Student: The target is a DUF7848 domain-containing protein from Streptomyces, possibly just one domain of it: MAAWLLTPDRTGSEAIYEVECTSCLAGSGPADDDDGPAVWALRHARQTGHTGFRRIVTDFQRALAAD

The starting binder is an antibody Fv: VH: EVQLVESGGGLVQPGGSLRLSCATSGFDFKYFVMSWVRQPPGKALEWLGFIGDIFQGGTTEYSASVKGRFSISRDNSQSILYLQMNTLRAEDSATYYCARSFTKRGPFRYWGQGTSVTVSS VL: DIVMTQSPSSLAVSAGEKVTMSCKSSQSVYYESSENNLLAWYQQKPGQSPKLLIYWADILASGVPDRFTGSGSGTDFTLTINGVQAEDLAVYYCKQSNTLYTFGGGTKLELK

Structure prediction before any mutation:
């Protein structure tokens, strides 16, 4: 069986982060780091009482045949 | 690592044209919005326009100062952003930067080093 | 177009002092859909490209020292440097991204 590696597409790209409340349609919007989305979630919970969030991380990968 | 490298600047006569390039690497270019920003010597930054990502069909928007004279395009296969500048004027003399955002409303975390354009007789 | 007005245009302080600078927009930069103020701050040191300091008005960008603090909402925003360092010599720009993009005129920080 040929081995395959799932690897980042192009080298070293930082991920894109966002959060989305699971109780309503509100979301933080995307950021280049995790800090803004995390702060947004905590503020949203304080303001609404909604405590569940989907964390969305976008990066890109490529499958390459080993050897 | 994310890299943006502008090129194509130089000396050009008034009324002339020039095409700038921004070569990109370290990210999947077609999924990102790209902007051009200029800065005349000793003056403030001025946003010129952006071009949307693949999901937005590569739509463009321009500042009023360059609309009709400048055109932004992208080659997603080569990961290159372009700025075509026509009908150049002395006040277009500036350093030109490219910048990346994930959306049309995003901050500019990554910038190129800039390329210098001088419009002079 | 949203006009961004920064003040003062320049200021000079001693190392270790606290500095504040103002950015005011002609219209709100609050984006209802993401519940964020779409206001960013950039630092540009002499001969360099701009560097992102703050996004969404008060979120510190990765790798930026915590002596930088952003505050404000709607139309009135402030950048604060708490204990200015020699390497903070730069021009500081605000930018709105609620309706296209507009930069402010900049605030030049000089050290005595």
């Amino acid at each position: 069986m040929a081995a395959w590696l799932l690897t980042p597409d192009r080298t070293g790209s930082e991920a894109i982060y966002e959060v989305e409340c699971t109780s309503c349609l509100a979301g933080s919007g995307p950021a280049d780091d995790d800090d803004g989305p995390a702060v947004w979630a905590l503020r949203h919970a304080r303001q609404t009482g909604h405590t569940g969030f989907r964390r969305i991380v976008t990066d890109f990968q490529r499958a390459l045949a080993a050897d | 690592e994310v890299q943006l490298v502008e090129s194509g600047g130089g000396l050009v006569q008034p009324g002339g044209s020039l095409r700038l390039s921004c070569a990109t690497s370290g990210f999947d270019f077609k999924y990102f919005v790209m902007s051009w920003v200029r800065q005349p010597p000793g003056k403030a930054l001025e946003w010129l326009g952006f071009i949307g990502d693949i999901f937005q069909g590569g739509t463009t928007e321009y500042s009023a100062s360059v609309k009709g004279r400048f055109s932004i395009s992208r080659d997603n296969s080569q990961s290159i952003l372009y700025l075509q500048m026509n009908t150049l004027r002395a006040e277009d003399s500036a350093t030109y930067y490219c910048a990346r955002s994930f959306t049309k409303r995003g901050p500019f975390r990554y910038w190129g080093q800039g390329t210098s354009v001088t419009v002079s007789s | 177009d949203i006009v961004m007005t920064q003040s003062p245009s320049s200021l000079a302080v001693s190392a270790g002092e606290k500095v504040t600078m103002s950015c005011k927009s002609s219209q709100s930069v609050y984006y209802e859909s993401s519940e964020n103020n779409l206001l960013a701050w950039y630092q540009q040191k002499p001969g360099q490209s701009p560097k992102l300091l703050i996004y969404w008005a008060d979120i510190l960008a990765s790798g930026v020292p915590d002596r930088f603090t952003g505050s404000g909402s709607g139309t009135d925003f402030t950048l604060t440097i708490n204990g200015v360092q020699a390497e903070d010599l730069a021009v500081y720009y605000c930018k709105q991204s609620n309706t296209l993009y507009t930069f402010g005129g900049g605030t030049k920080l000089e050290l005595k």

Where do they meet?

Tutor: The site spans the target's loop from Asp9 to Glu14, strand residues Ile16 and Arg62, nearby Phe60, and a loop from Ala26 to Asp33 that leads into a helix. Binder residues carry H: or L: for heavy or light chain, target residues have no prefix, and numbering is sequential along each chain. All structures and outcomes here are computed predictions, plausible but untested by experiment.

Student: The first trial is H:Tyr31Phe/L:Tyr55His. H:Tyr31 rests on Phe60. L:Tyr55 lies against Ala31, Asp33 and Gly36, hydrogen bonding to Asp33 and the Gly36 backbone. Is the pair predicted to be beneficial?

Tutor: No, strongly detrimental, with no reliable pose. Histidine may be too short to replace the L:Tyr55 hydrogen bonds, though either mutation could be responsible.

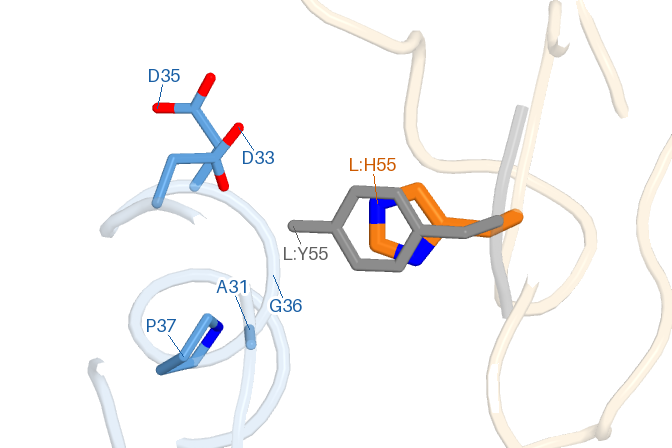
L:Tyr55His near Ala31, Asp33 and Gly36, with the old side chain gray, the new one orange and target residues blue. In every panel, a dashed line is a polar contact in that particular model; the text goes by what most predictions agree on, which may be fewer bonds.

Student: H:Tyr110 hydrogen bonds to Glu14, and L:Ile59 sits against the helix at Asp35, Gly36 and Val39. Does H:Tyr110Gly/L:Ile59Phe make a weaker predicted binder?

Tutor: Yes, far weaker, and its placement is uncertain. Glycine removes a side chain while phenylalanine may crowd the helix; the effects cannot be separated.

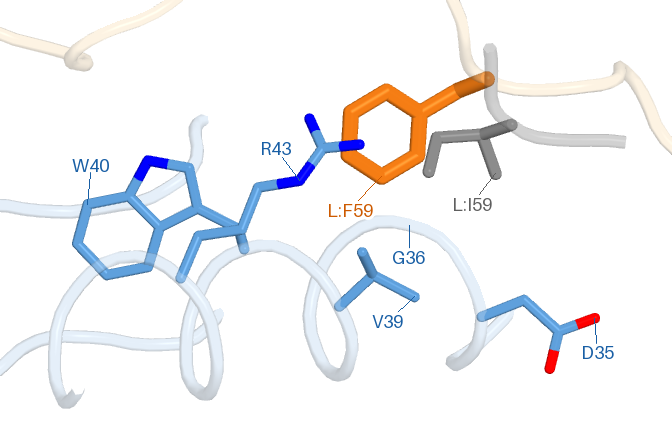
L:Ile59Phe beside Asp35, Gly36 and Val39.

Student: L:Trp56 covers Ser28 through Ala31, plus Gly36 and Pro37. Does L:Trp56Glu weaken predicted binding?

Tutor: Yes, severely, leaving no convincing pose. Those small residues and prolines probably need a broad ring lying across them, which a charged, flexible glutamate cannot supply.

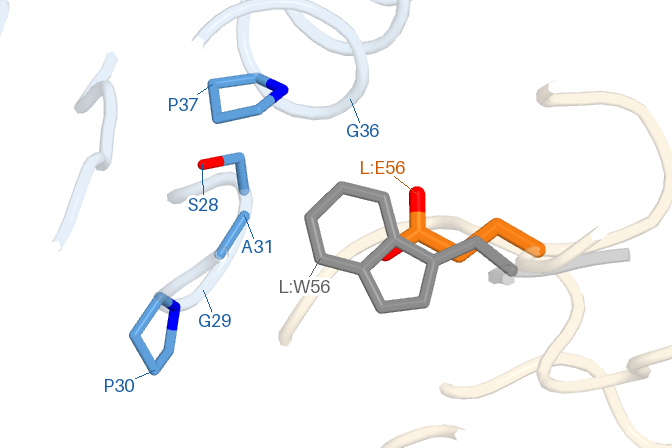
L:Trp56Glu facing Gly29, Pro30, Gly36 and Pro37.

Student: H:Lys30 has no stable contact, and L:Ser34 makes a backbone hydrogen bond to Trp40. Is H:Lys30Glu/L:Ser34Asn expected to help?

Tutor: Yes, it is predicted to help, and it becomes the working design. H:Glu30 forms a salt bridge with Arg62. L:Asn34 keeps the Trp40 bond, touches Ser28 and hydrogen bonds to the Gly27 backbone. Elsewhere, H:Asp28 meets Asp9 and H:Gly26 loses a backbone bond to Ser13. Both the charge reversal and the longer amide could contribute.

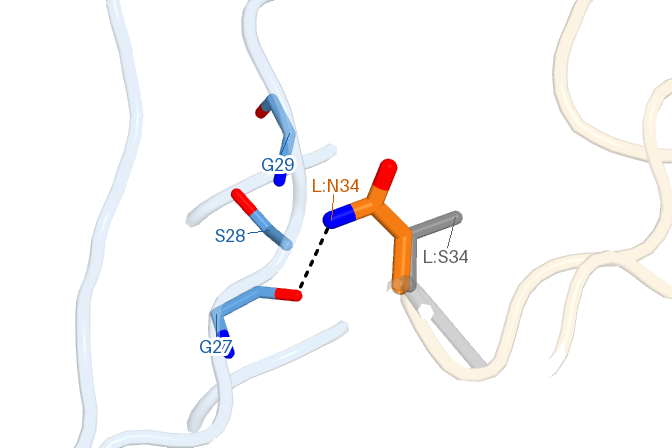
L:Ser34Asn beside Gly27, Ser28 and Gly29.

Student: H:Thr103 touches Pro30, and L:Ile59 still meets the helix. Does H:Thr103Val/L:Ile59Tyr give a weaker binder in the model?

Tutor: Yes, much weaker. H:Val103 keeps Pro30. L:Tyr59 leaves Asp35 and reaches Trp40 and Arg43, while L:Tyr55 loses Ala31 and its Gly36 hydrogen bond. H:Arg100 also replaces H:Arg109 in bridging Glu14. The bulky ring may unseat its neighbours, although it is not tested alone.

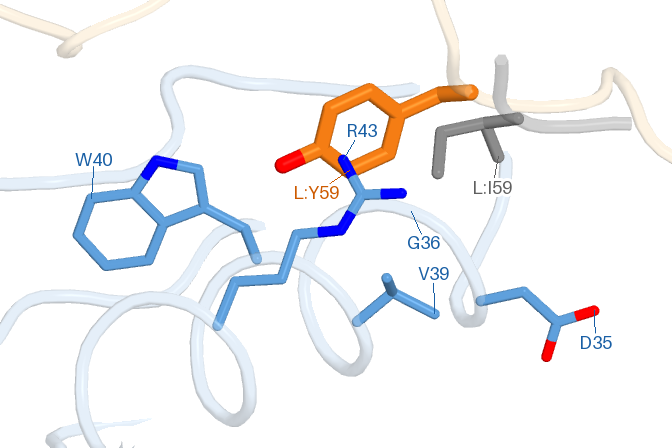
L:Ile59Tyr against Gly36, Val39, Trp40 and Arg43.

Student: H:Tyr110Ala/L:Ile59Leu alters the residues touching Glu14 and the helix around Val39. Does it weaken modelled binding?

Tutor: Yes, greatly, and no dependable pose emerges. Leucine matches isoleucine in size, so branching may matter here, but the alanine clouds that inference.

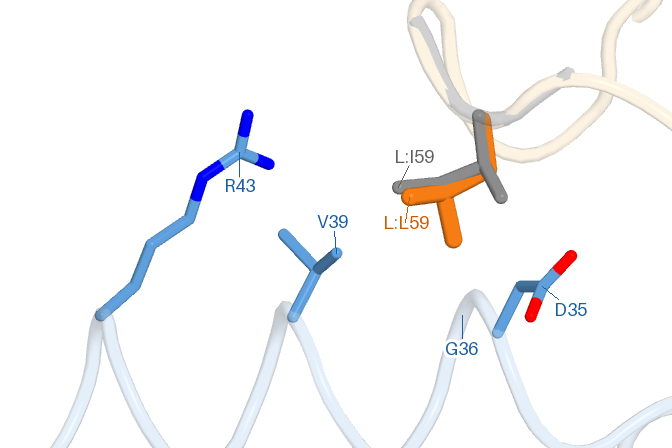
L:Ile59Leu, laid onto the earlier design's pose, near Asp35, Gly36 and Val39.

Student: L:Glu35 rests on Trp40 and hydrogen bonds to His44, while L:Trp56 spans the Pro30 and Pro37 patch. Is L:Glu35Gly/L:Trp56Tyr predicted to be beneficial?

Tutor: No, highly detrimental, with no trustworthy pose. Tyrosine may cover too little of the patch, and glycine has no side chain to offer His44. Either could explain it.

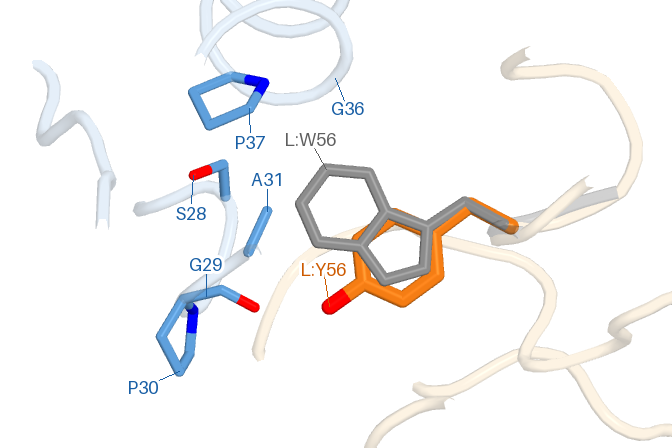
L:Trp56Tyr, overlaid on the earlier design's pose, near Gly29, Pro30 and Pro37.

Student: H:Phe27 only grazes Arg10, and L:Tyr55 bonds to Asp33 and Gly36. Is H:Phe27Pro/L:Tyr55Asn a weaker predicted binder?

Tutor: Yes, by a wide margin, with no clear placement. Asparagine, like histidine, probably lacks tyrosine's reach, and proline could also distort the heavy-chain loop.

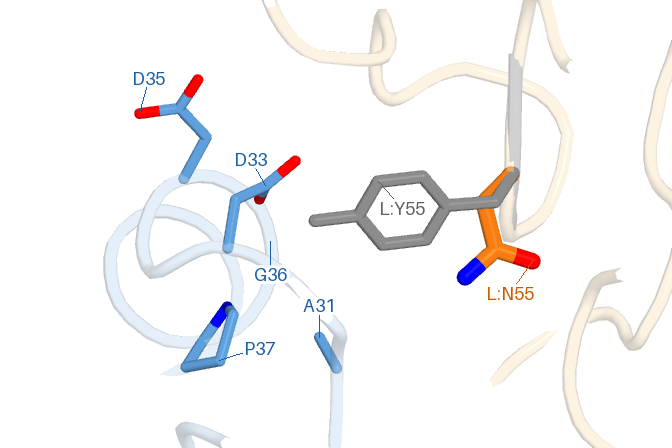
L:Tyr55Asn, set onto the earlier design's pose, near Ala31, Asp33 and Gly36.

Student: H:Tyr110Phe removes the hydroxyl from the residue that bonds to Glu14. Does that weaken predicted binding?

Tutor: No, it looks unaffected, and the working design stays. H:Phe110 makes no lasting contact, while H:Arg109 gains a hydrogen bond to the Asp32 backbone. The tyrosine's bond seems dispensable.

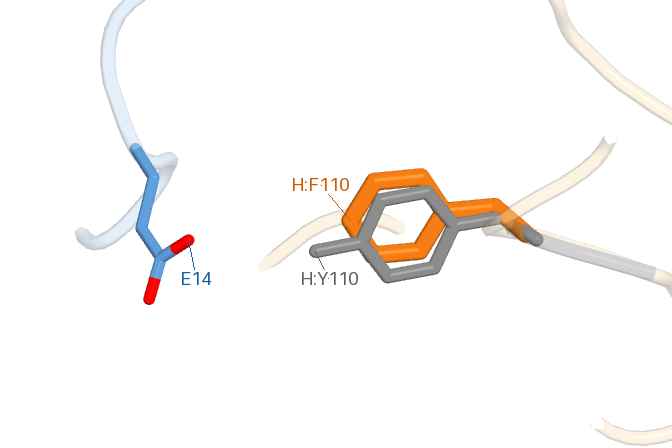
H:Tyr110Phe beside Glu14.

Student: L:Leu60 just brushes Asp33 and Asp35. Is L:Leu60Arg expected to help?

Tutor: No, it is inconsequential in the model and is not kept. Arginine also barely reaches them; opposite charges presumably offer little without a close approach.

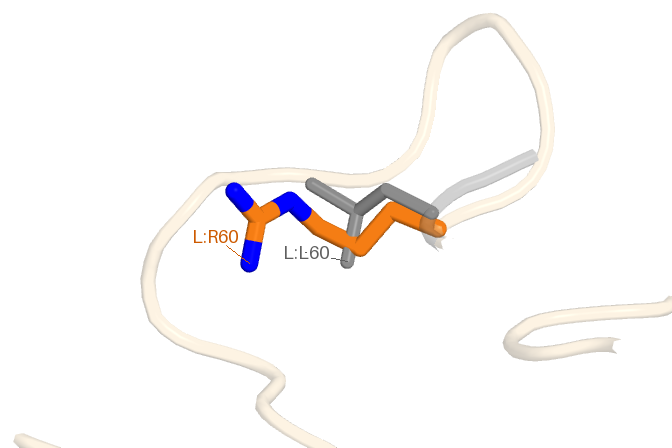
L:Leu60Arg, with no target residue close enough to draw.

Student: H:Tyr31 rests on Phe60. Does H:Tyr31His make a weaker predicted binder?

Tutor: No, a stronger one, and it becomes the working design. Histidine keeps Phe60. Meanwhile H:Val2 touches Ser13, H:Arg100 hydrogen bonds to Ser13, and H:Tyr110 settles against Glu14. A smaller, more polar ring may let the heavy chain seat more closely.

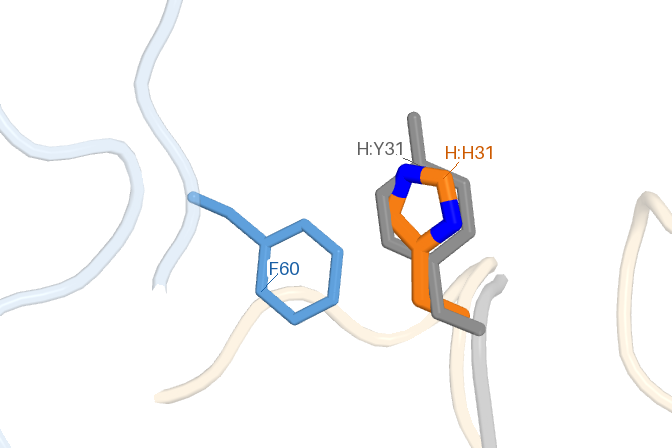
H:Tyr31His against Phe60.

Student: H:Gly26 now makes backbone hydrogen bonds with Gly12 and Ser13, and H:Tyr110 touches and bonds to Glu14. Does H:Gly26Leu/H:Tyr110Asn weaken modelled binding?

Tutor: No, it looks about the same, and is not adopted. Both positions lose their firm contacts, and H:Val2 and H:Arg100 leave Ser13. However, H:Phe102 gains Ala31 and Asp32, and H:Arg109 takes over the Asp32 salt bridge from H:Arg100, perhaps compensating.

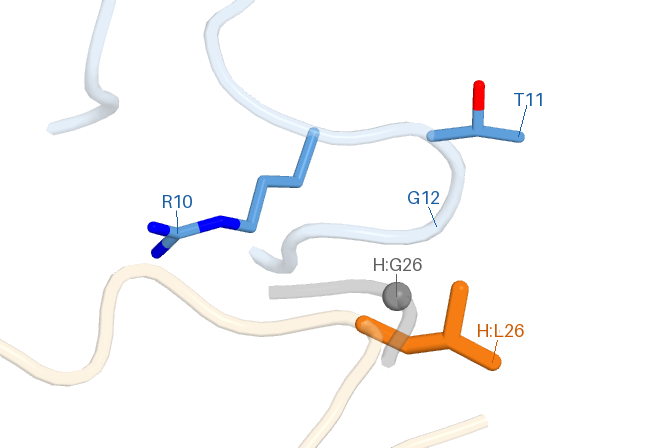
H:Gly26Leu near Arg10, Thr11 and Gly12.

Student: H:Asp28 touches Phe60 and bridges Arg62, but also sits against the like-charged Asp9. H:Gln56 has no stable contact. Is H:Asp28Ala/H:Gln56Lys predicted to be beneficial?

Tutor: Yes, and both mutations enter the working design. H:Ala28 retains only Phe60, and H:Glu30 gains a salt bridge with Arg10. Relieving repulsion from Asp9 may outweigh the lost Arg62 bridge. H:Lys56 makes no steady contact, so its share is unknown.

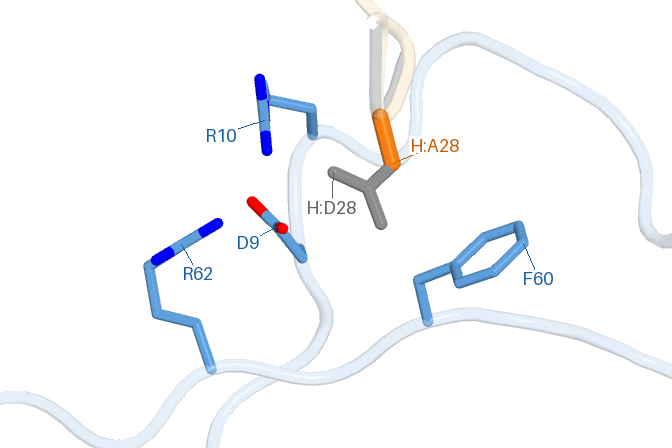
H:Asp28Ala among Asp9, Arg10, Phe60 and Arg62.

Student: H:His31 meets Phe60, while H:Arg100 bonds to Ser13 and bridges Asp32. Is H:His31Val/H:Arg100Tyr a weaker binder in the model?

Tutor: Yes, far weaker, without a credible pose. It gives up both a ring against Phe60 and a positive charge in an acidic area; either loss could matter.

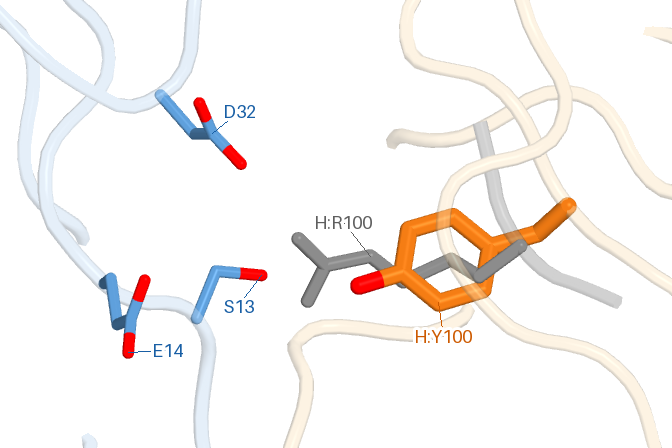
H:Arg100Tyr near Ser13, Glu14 and Asp32.

Student: H:Phe27 skims Arg10 and Ser13, and L:Leu60 skims Asp33 and Asp35. Does H:Phe27Pro/L:Leu60Ala weaken predicted binding?

Tutor: Yes, it does. L:Ala60 remains marginal. H:Pro27 touches Asp9 and H:Glu30 moves clear of that charge, but H:Gly26 loses its backbone bonds to Gly12 and Ser13. Proline plausibly reshapes the loop, though the alanine may contribute.

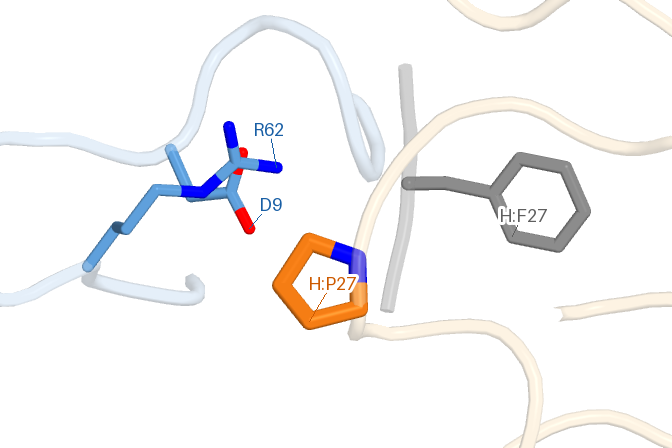
H:Phe27Pro near Asp9 and Arg62, with the old binder laid onto the new pose.

Student: H:Arg100 engages Ser13 and Asp32, and H:Tyr110 engages Glu14. Is H:Arg100Asn/H:Tyr110Leu expected to help?

Tutor: No, it is predicted to be very harmful. Neither new residue holds a contact. H:Phe102 gains Ala31 and Asp32, but H:Val2 loses Ser13, H:Gly26 its Gly12 bond, and H:Phe32 loses Ile16. Since H:Tyr110 tolerates some replacements, losing the arginine is the likelier cause.

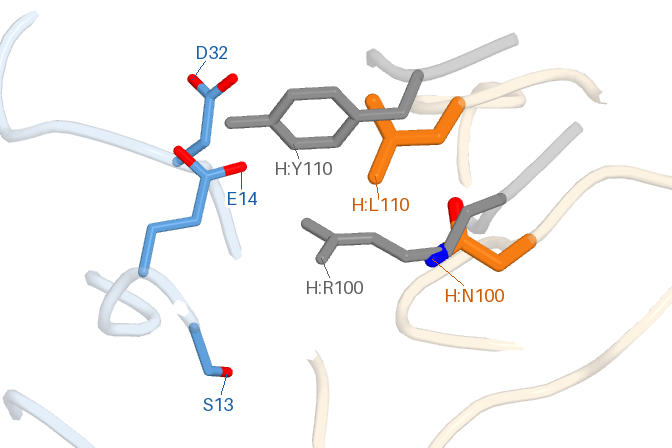
H:Arg100Asn/H:Tyr110Leu near Ser13, Glu14 and Asp32.

Student: H:Phe27 lightly touches Arg10 and Ser13. H:Glu30, though close to Asp9, bridges Arg10 and Arg62. Does H:Phe27Leu/H:Glu30Asp make a weaker predicted binder?

Tutor: Yes, weaker. H:Leu27 only grazes Ser13, and H:Asp30 loses both salt bridges. H:Phe32 also slips off Ile16, and H:Tyr110 stops pressing on Glu14. Aspartate is probably too short, and H:Phe27 may support the loop's shape.

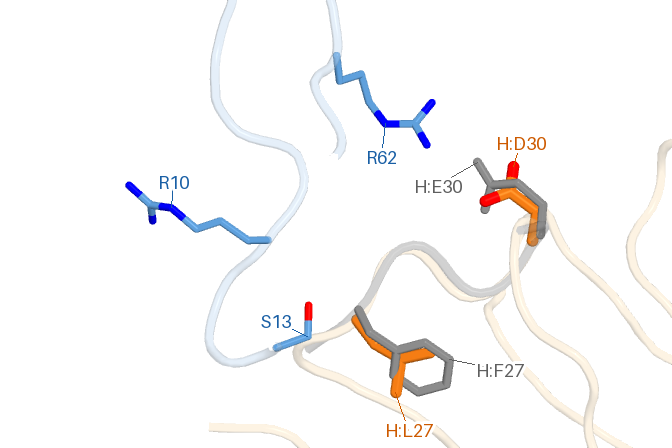
H:Phe27Leu/H:Glu30Asp near Arg10, Ser13 and Arg62.

Student: L:Ser33 hardly reaches Gly27. Does L:Ser33Tyr weaken modelled binding?

Tutor: No, it looks unaffected, so serine stays. Tyrosine makes the same faint contact, suggesting that its extra bulk finds nothing to grip.

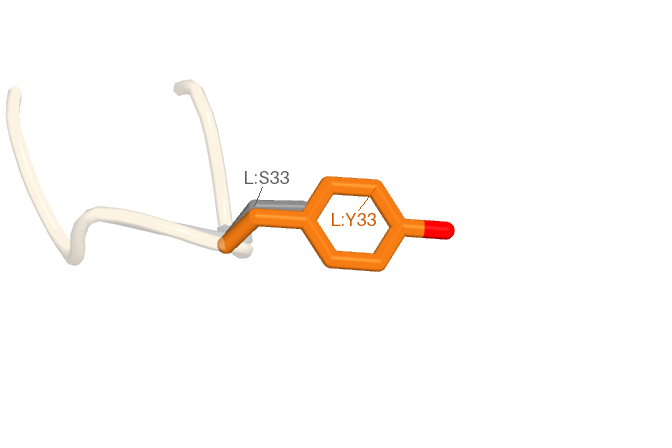
L:Ser33Tyr, with no target residue near enough to show.

Student: Which design is best overall?

Tutor: The one carrying H:Asp28Ala/H:Lys30Glu/H:Tyr31His/H:Gln56Lys/L:Ser34Asn. It is predicted to bind far better than the start, with a confidently modelled interface: VH: EVQLVESGGGLVQPGGSLRLSCATSGFAFEHFVMSWVRQPPGKALEWLGFIGDIFKGGTTEYSASVKGRFSISRDNSQSILYLQMNTLRAEDSATYYCARSFTKRGPFRYWGQGTSVTVSS VL: DIVMTQSPSSLAVSAGEKVTMSCKSSQSVYYESNENNLLAWYQQKPGQSPKLLIYWADILASGVPDRFTGSGSGTDFTLTINGVQAEDLAVYYCKQSNTLYTFGGGTKLELK

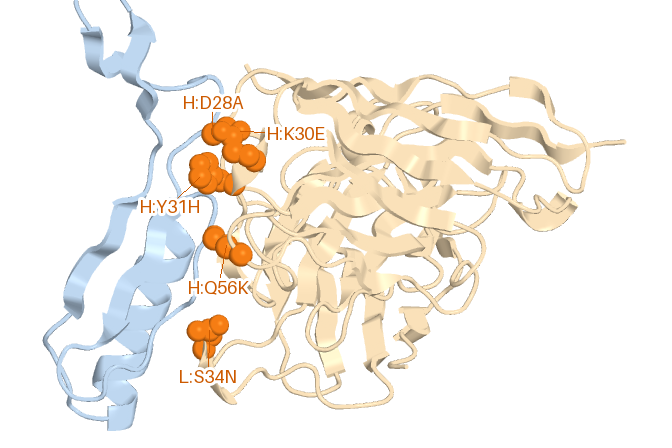
The final complex, with the target pale blue, the binder pale orange and side chains that differ from the start as orange spheres.

Student: So what does this target want from a binder?

Tutor: On the light chain, the predictions favor a broad ring, L:Trp56, over Pro30 and Pro37. Beside it they favor L:Tyr55, long enough to bond with Asp33 and Gly36, and compact, branched L:Ile59 against the helix. L:Asn34 suits the exposed Gly27 backbone, while L:Glu35 and L:Asp58 supply acidic partners for His44 and Arg43.

On the heavy chain, they favor small, neutral H:Ala28 near Asp9, a long acid at H:Glu30 for Arg10 and Arg62, and the modest ring of H:His31 on Phe60. H:Phe32 and H:Phe102 cover Ile16, and positive H:Arg100 and H:Arg109 meet Asp32 and Glu14.

They argue against replacing L:Trp56, the only loss traced to a single mutation. On the less certain evidence of pairs, avoid shortening L:Tyr55 or H:Glu30, reshaping L:Ile59 or H:Phe27, and removing the charge of H:Arg100. The changes tried alone at H:Tyr110, L:Leu60 and L:Ser33 make little predicted difference.